# Fitting a helical minibinder to a DUF7793 protein

An exposed protein helix poses a problem of mixed chemistry. Its nonpolar side chains can be covered to exclude water, but the polar and charged groups beside them must either stay solvated or find new partners. The site studied here, a helical stretch and a nearby loop on a DUF7793 domain-containing protein from Bacteroidota, offered both kinds of surface. All structures and binding effects were computed from models, not measured.

Target sequence: MRSLELKACHIDLLEGDIAHVHFRDGHLVTPEEVHLMFEAIAAERGGRKVLLLVSVGEGTTMTGEARTYASSPESNAYVAADAIIVRDFSHNLAANVFVRHNKPTRPIQMFGDKASAVEWLTQHHDLIDPHDAHRVRLHRSYVAADQCSGAGRC

Starting binder, 81 residues: NSKKREYIRELAKEFLAFYEDLLRENEARRDDPDVRELRRLANEYRGAIRDYERTGSEAAIQELKRLIKRLNEVQDRIEAQ

This is the structural model for those sequences.
């Protein structure tokens, strides 16, 4: 199992193309931190999308701008489906705002436990196309003259 | 704690604002039963936010949860049309 440590979160790369992101206790998650998380996962995955399992530490909050970015069309390049573990009302409410208001165009669901979330994510594994990961890398190469589009994303 | 309570308050108000926008977008259909129900639930939800602001109680949280579930259901019906 591959693990990554970022300022805002701990990331475990699990079997079945699942990335488990745990946001640290007492943190304010910003759009830049969401982007850094996506880029770190993509770098380890060779540009392939993941099935994202999200858990949130105690007292951690997320800015509205971070939710907007995480639900944006741009985010669909990184994530094929999200399972959000909700443990208390603040997490449940934030997840409801995300699902209902921001309305990302990919499958997203809330769960009370990790096992149910992983099972649901596995059912969406067909959204991870091995050819898309290869094609995404080739596509970036075709467009790579743009210095802001590669692994060193601006 | 007061940071968590403020976060919940801000999120609850953001959620309410979204449904108020949905009501404005559906003003031409204000007599539709689902739009009427959305308006009723949004009004109840606004009151429940005020109750939570005053009390911070578990009972107020449970009422917010109940109303959010109902709002989600009505939104689904409106968007399916």
């Amino acid at each position: 199992m591959r693990s990554l440590e970022l300022k805002a979160c701990h990331i475990d790369l699990l079997e079945g193309d699942i990335a488990h992101v745990h946001f640290r206790d007492g943190h304010l998650v910003t759009p830049e931190e969401v982007h850094l998380m996506f880029e770190a996962i993509a770098a380890e995955r060779g540009g392939r999308k993941v099935l994202l399992l999200v858990s949130v530490g105690e007292g951690t909050t997320m800015t509205g701008e971070a939710r907007t970015y995480a639900s944006s069309p741009e985010s669909n390049a990184y994530v094929a489906a999200d399972a959000i573990i909700v443990r208390d009302f603040s997490h449940n409410l934030a997840a409801n705002v995300f699902v209902r208001h921001n309305k990302p165009t990919r499958p997203i669901q809330m769960f009370g436990d990790k096992a149910s979330a992983v099972e649901w994510l596995t059912q969406h594994h067909d959204l991870i196309d091995p050819h898309d990961a290869h094609r995404v890398r080739l596509h970036r190469s075709y467009v790579a003259a743009d210095q802001c589009s590669g692994a060193g994303r601006c | 704690n007061s940071k968590k309570r403020e976060y919940i308050r801000e999120l609850a108000k953001e959620f309410l604002a979204f449904y108020e926008d949905l009501l404005r977008e559906n003003e031409a259909r204000r007599d539709d039963p689902d739009v009427r129900e959305l308006r009723r639930l949004a009004n109840e939800y606004r009151g429940a936010i005020r109750d939570y602001e005053r009390t911070g109680s578990e009972a107020a949280i449970q009422e917010l949860k109940r109303l959010i579930k109902r709002l989600n259901e009505v939104q689904d019906r409106i968007e399916a049309q």

The binder faced the target with its first and third helices. Each trial made substitutions in the running best and was compared with it.

## Trial 1

Phe15 to Gln, Tyr19 to Asp and Ile68 to Trp were made together. Phe15 had rested on the target's Asn96, Val97 and Arg100, Tyr19 had grazed that arginine, and Ile68 had met target Phe89 and Asn96.

The calculation disfavored the variant. Gln15 hydrogen-bonded to target Asn96, Asp19 had no steady partner, and Trp68 additionally reached target Asn92. The hydrogen bond may have been poor compensation for lost nonpolar packing.

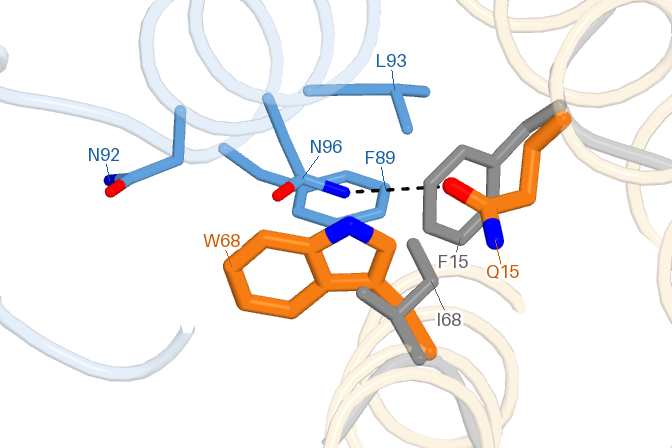
Ile68 to Trp and Phe15 to Gln near target Phe89, Asn92, Leu93 and Asn96, with the old binder overlaid on the new pose, old side chains gray, new ones orange and target residues blue. Each close-up shows one of several predicted models, with close polar atoms joined by dashes; the discussion ignores those that don't recur across predictions.

## Trial 2

The substitutions were Ala12 to Ser, Phe18 to Tyr and Leu64 to Met. The original residues had respectively brushed the target's Leu93, covered His101 and leaned on Phe89.

This variant was predicted to bind better and became the running best. Ser12 and Met64 kept the same partners, while Tyr18 added target Arg100 and Lys103, hydrogen-bonding to the lysine. That was the most visible change, but the gain could not be assigned to it alone.

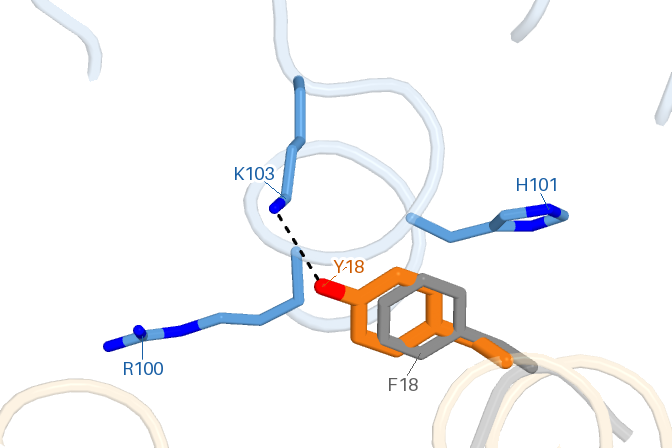
Phe18 to Tyr beside target Arg100, His101 and Lys103.

## Trial 3

Glu14 to Thr, Tyr18 to Ser and Lys65 to Asp came next. Glu14 had formed a salt bridge with target Arg67, packed on Val97 and His101, and hydrogen-bonded to the histidine. Tyr18 had spanned target Arg100, His101 and Lys103, and Lys65 had lain against target Phe89.

The variant outperformed in silico, and all three substitutions were carried forward. Thr14 retained only the packing, Ser18 touched only target His101, and Asp65 added a hydrogen bond to target Asn92. Binder Lys4 and Glu79 also lost their salt bridges, so those ion pairs, like that of Glu14, appeared dispensable.

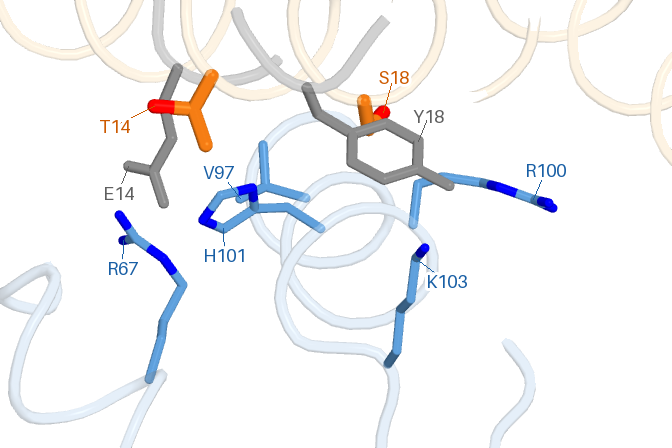
Glu14 to Thr and Tyr18 to Ser with target Arg67, Val97, Arg100, His101 and Lys103.

## Trial 4

This trial combined Leu11 to Ile, Ile61 to Thr and Ile68 to Val. Leu11 had covered the target's Leu93, Ala94 and Val97. Both isoleucines had met target Phe89, with Ile68 also touching Asn96.

Predicted binding was far worse. Ile11 and Thr61 kept their partners, but Val68 lost both of its own and only skimmed target Leu93. Thinner nonpolar cover over target Phe89 was a plausible cause.

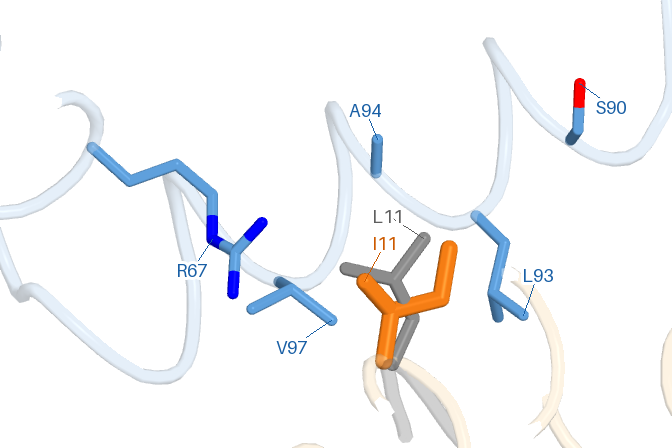
Leu11 to Ile among target Ser90, Leu93, Ala94 and Val97.

## Trial 5

Phe15 to Ile, Ser18 to Trp and Ile68 to Tyr were introduced. In the running best, Phe15 had contacted target Leu93, Asn96 and Arg100, Ser18 had met His101, and Ile68 had met Phe89 and Asn96.

The calculation strongly disfavored this combination. No reliable binding arrangement emerged, so crowding by the new aromatic rings remained a conjecture.

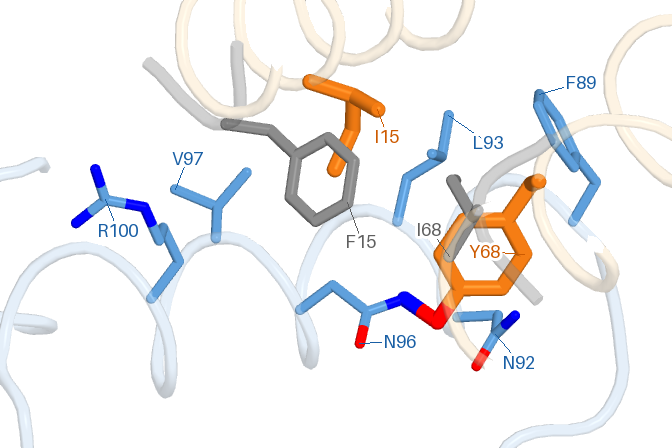
Ile68 to Tyr and Phe15 to Ile with target Phe89, Leu93, Asn96, Val97 and Arg100.

## Trial 6

The substitutions were Tyr7 to Trp, Ile61 to Glu and Asp65 to Lys. Tyr7 had packed on target Thr61 and hydrogen-bonded to the backbone of Met62. Ile61 and Asp65 had bordered target Phe89, the aspartate also bonding to Asn92.

The result underperformed in silico. Trp7 kept the backbone bond and spread onto target Met62, Ser90, His91 and Ala94. Glu61 and Lys65 stayed on target Phe89, but the bond to Asn92 vanished. That loss, or a carboxylate replacing hydrocarbon beside the ring, may have outweighed the wider footprint.

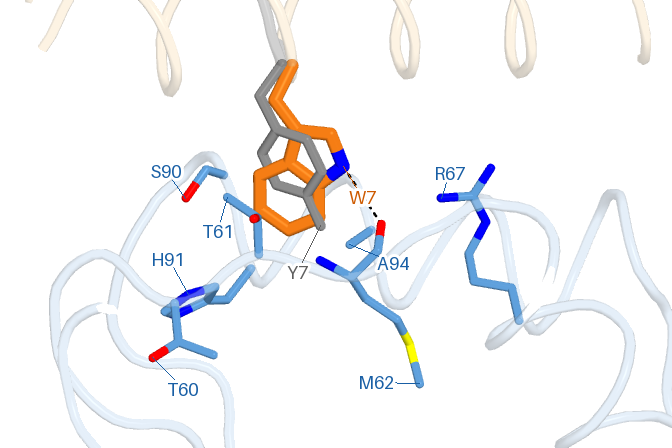
Tyr7 to Trp beside target Thr61, Met62, Ser90, His91 and Ala94.

## Trial 7

Tyr7 to Glu, Thr14 to Leu and Asn72 to Trp were tested together. Tyr7 had held the target loop, Thr14 had touched target Val97 and His101, and Asn72 had hydrogen-bonded to target Asn96.

The variant was predicted to bind far worse. Glu7 found no lasting contact, Leu14 scarcely reached target Val97, and Trp72 exchanged its hydrogen bond for packing on target Val99 and Arg100. Losing polar anchors on both helices probably contributed.

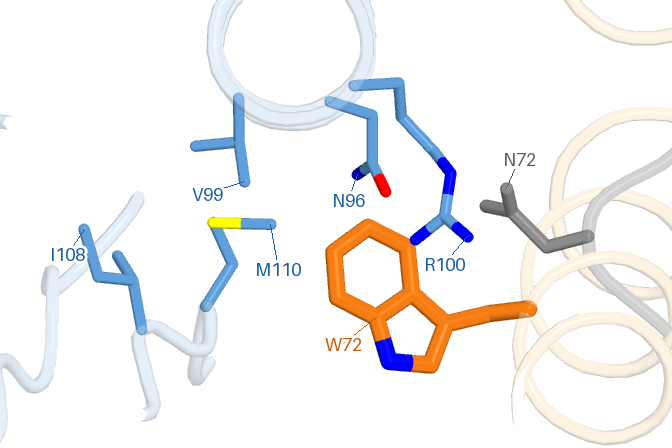
Asn72 to Trp near target Asn96, Val99 and Arg100.

## Trial 8

Ile68 to Ala, Asn72 to Leu and Asp76 to Glu all altered the third helix. Ile68 had packed on target Phe89 and Asn96, Asn72 had bonded to that asparagine, and Asp76 had only grazed target Arg100.

This set was disfavored by the calculation. Leu72 rested on target Arg100 and Glu76 formed a salt bridge with it, but Ala68 fell out of contact and Asp65 lost its bond to target Asn92. The ion pair apparently could not replace the missing packing and hydrogen bonds.

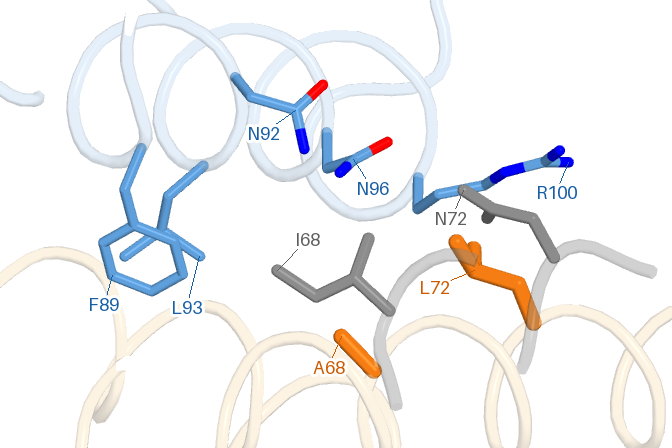
Asn72 to Leu and Ile68 to Ala with target Phe89, Asn92, Asn96 and Arg100.

## Trial 9

The variant carried Leu11 to Val, Asp65 to Gln and Asn72 to Asp. Leu11 had covered target Leu93, Ala94 and Val97, while Asp65 and Asn72 had bonded to target Asn92 and Asn96, respectively.

It underperformed by a wide margin in silico and yielded no dependable pose. Valine has less reach than leucine, and aspartate lacks asparagine's side-chain hydrogen-bond donor, but there were no contacts with which to test either explanation.

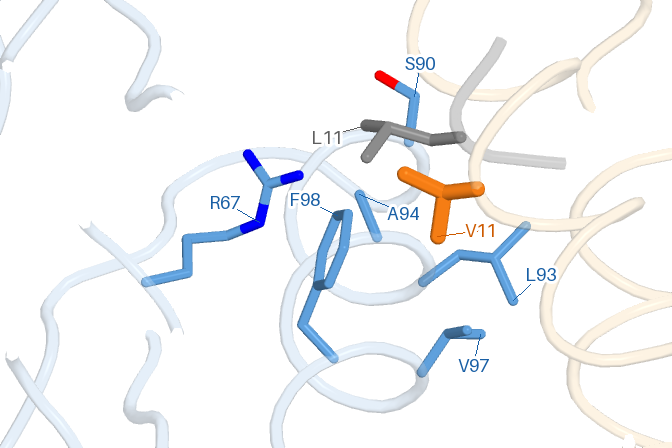
Leu11 to Val with target Ser90, Leu93, Ala94 and Val97.

## Trial 10

Leu11 to Tyr, Asp65 to Glu and Glu79 to Ala were combined. Leu11 had sat on the target's Leu93, Ala94 and Val97, Asp65 had engaged Phe89 and Asn92, and Glu79 had paired with Arg100 in the running best.

Binding was predicted to be much worse. Tyr11 kept the same neighbors, but Glu65 lost the hydrogen bond and Ala79 the salt bridge. Binder Tyr7 also left the target loop, and Ile8 left target Ser90, suggesting that the larger ring at 11 had displaced the first helix.

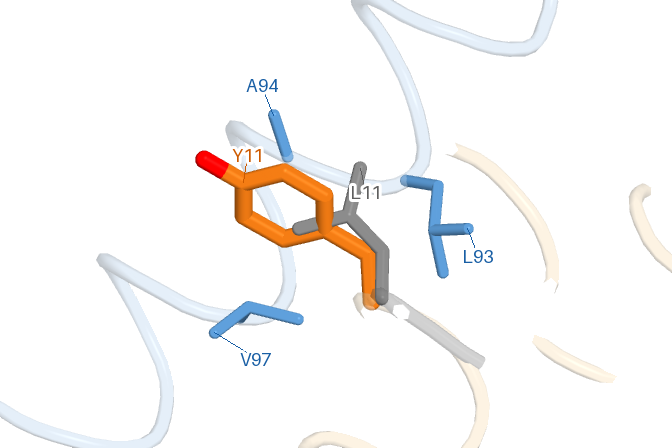
Leu11 to Tyr against target Leu93, Ala94 and Val97, with the old binder overlaid on the new pose.

## Trial 11

The substitutions were Tyr7 to Thr, Met64 to His and Asn72 to Trp. The outgoing residues had respectively gripped the target loop, packed on target Phe89 and bonded to target Asn96.

The calculation heavily disfavored the variant and gave no trustworthy pose. As in Trial 7, Tyr7 and Asn72 had been removed together, so their effects could not be separated.

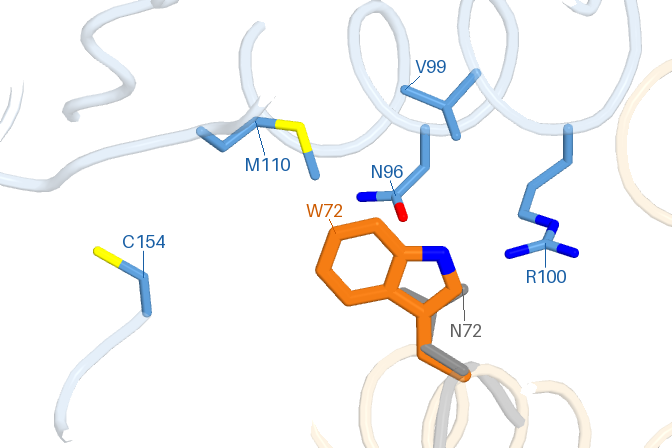
Asn72 to Trp near target Asn96, Val99 and Arg100, with the variant overlaid on the earlier design's pose.

## Trial 12

Phe15 to Leu, Ser18 to Phe and Tyr19 to Trp reshaped the first helix. Phe15 had met target Leu93, Asn96 and Arg100, Ser18 had touched His101, and Tyr19 had brushed Arg100.

The variant was predicted to bind worse. Leu15 packed on target Leu93, Asn96 and Val97, Phe18 spread across target Arg100, His101 and Lys103, and Trp19 had no steady partner. These contacts did not explain the decline.

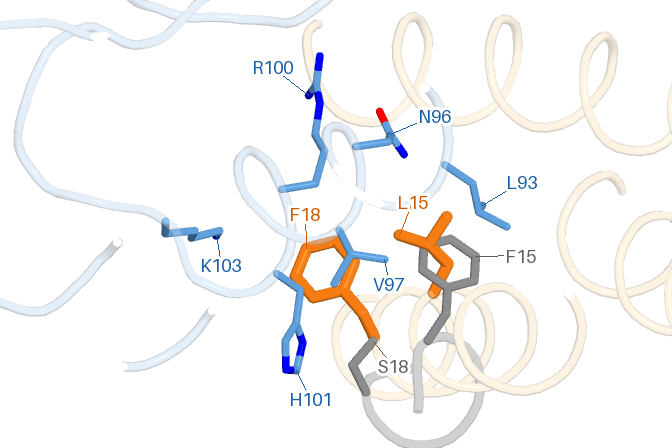
Phe15 to Leu and Ser18 to Phe with target Leu93, Asn96, Val97, Arg100, His101 and Lys103.

## Trial 13

Ser18 to Tyr was made alone, replacing a small residue that had touched target His101.

It underperformed in silico, although Tyr18 reached target Arg100 and Lys103 as well. A ring may restrict these flexible, charged side chains or shield them from water at too high a cost. The result suggested that Ser18 had contributed to the gain in Trial 3.

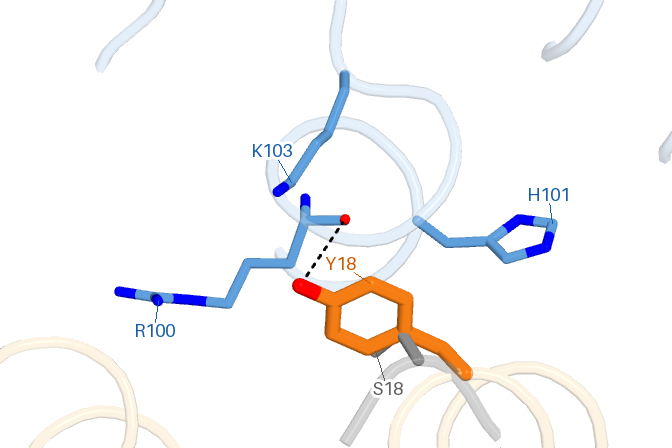
Ser18 to Tyr beside target Arg100, His101 and Lys103.

## Trial 14

Phe15 to Leu was made alone. The ring had lain against target Leu93, Asn96 and Arg100.

The calculation favored this substitution, and it joined the running best. Leu15 packed on target Asn96, Val97 and Arg100. Binder Ile8 gained target Leu93 and Ser18 bonded to the backbone of target Arg100, although Thr14 lost target Val97. The smaller nonpolar side chain probably let the helix seat better. By inference, the decline in Trial 12 involved Phe18, Trp19 or both.

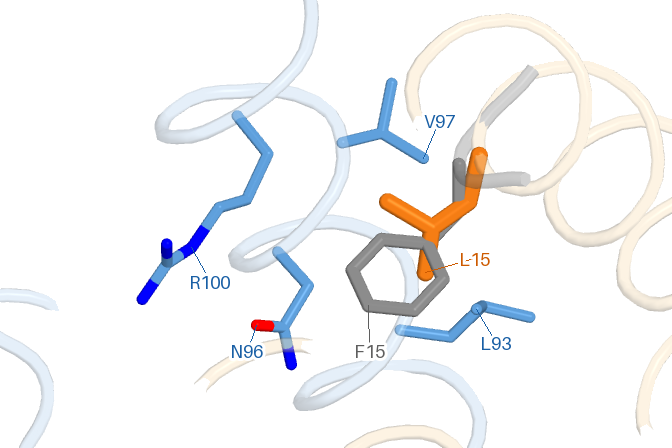
Phe15 to Leu against target Leu93, Asn96, Val97 and Arg100.

## Trial 15

Asn72 to Gln lengthened a side chain by one methylene. In the running best, Asn72 had hydrogen-bonded to target Asn96 and Arg100 and packed against the arginine.

Predicted binding was worse. Gln72 kept the packing and the bond to target Asn96 but lost the bond to Arg100. Binder Ser18 switched its bond to target His101, and Asp65 released target Asn92. The shorter amide apparently fitted this polar network better.

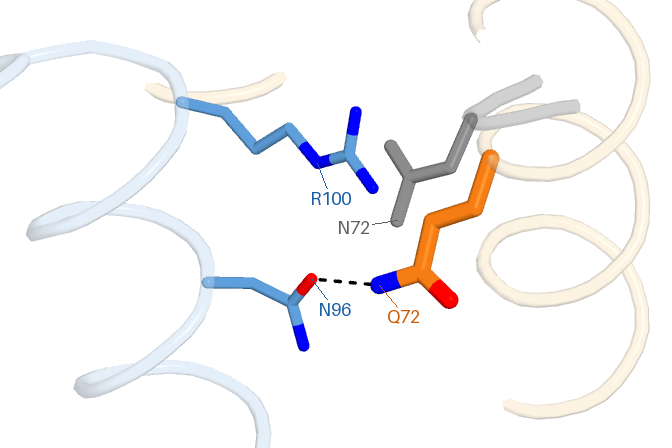
Asn72 to Gln with target Asn96 and Arg100.

## Trial 16

Leu15 to His and Ser18 to Glu were combined with Tyr45 to Leu on the second helix. Leu15 had covered target Asn96, Val97 and Arg100, Ser18 had engaged His101 and the Arg100 backbone, and Tyr45 had skimmed Leu93.

The variant was strongly disfavored by the calculation. His15 kept only target Val97 and Arg100, while Glu18 and Leu45 made no steady contact. Binder Ile68 left target Phe89 and Asn72 lost its hydrogen bonds, suggesting a disturbance across the interface.

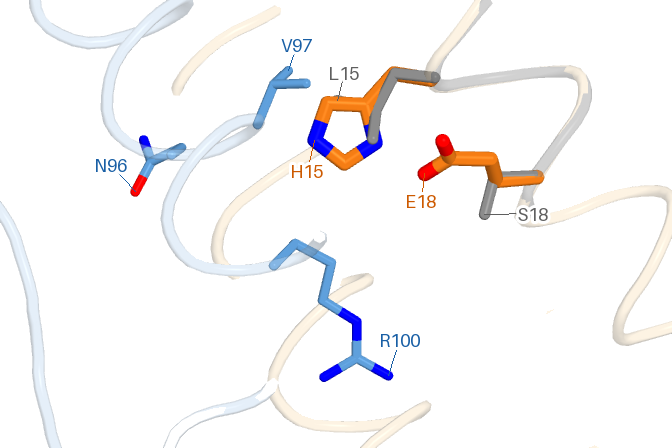
Leu15 to His and Ser18 to Glu near target Asn96, Val97 and Arg100, with the old binder overlaid on the new pose.

## What the target asked of a binder

The best design came from Trial 14. It carried Ser12, Thr14, Leu15, Ser18, Met64 and Asp65, had a confidently modelled interface, and was predicted to bind far better than the start.

Final binder: NSKKREYIRELSKTLLASYEDLLRENEARRDDPDVRELRRLANEYRGAIRDYERTGSEAAIQEMDRLIKRLNEVQDRIEAQ

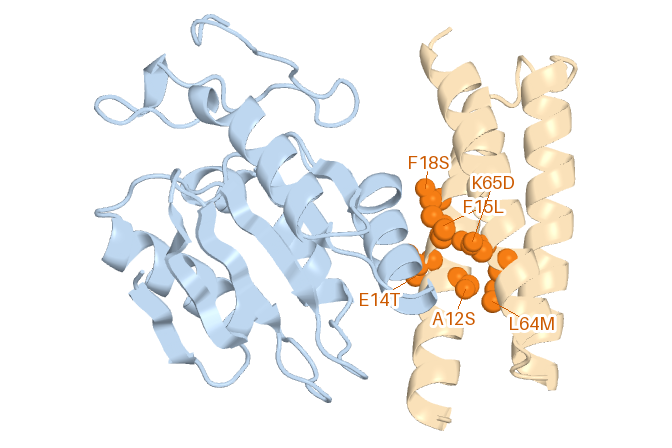
The final complex, with the target pale blue, the binder pale orange and side chains that differ from the start as orange spheres.

The predictions favored a core of medium-sized nonpolar side chains. Binder Ile8, Leu11 and Leu15 covered the target helix from Phe89 to Arg100, while Ile61, Met64 and Ile68 gathered around target Phe89.

Around that core they favored well-placed polar groups. Binder Tyr7 held the backbone of target Met62, small Thr14 and Ser18 met target His101, and Asp65 bonded to target Asn92. Binder Asn72 bridged target Asn96 and Arg100, with Gln75 and Asp76 also engaging the arginine.

Only the preferences for Leu over Phe at 15, Ser over Tyr at 18 and Asn over Gln at 72 were isolated. With less certainty, the predictions argued against replacing Leu11, resizing Ile68, putting polar residues at 15 or 61, or giving up the ring at 7. Extra bulk and extra salt bridges were no assurance of better predicted binding.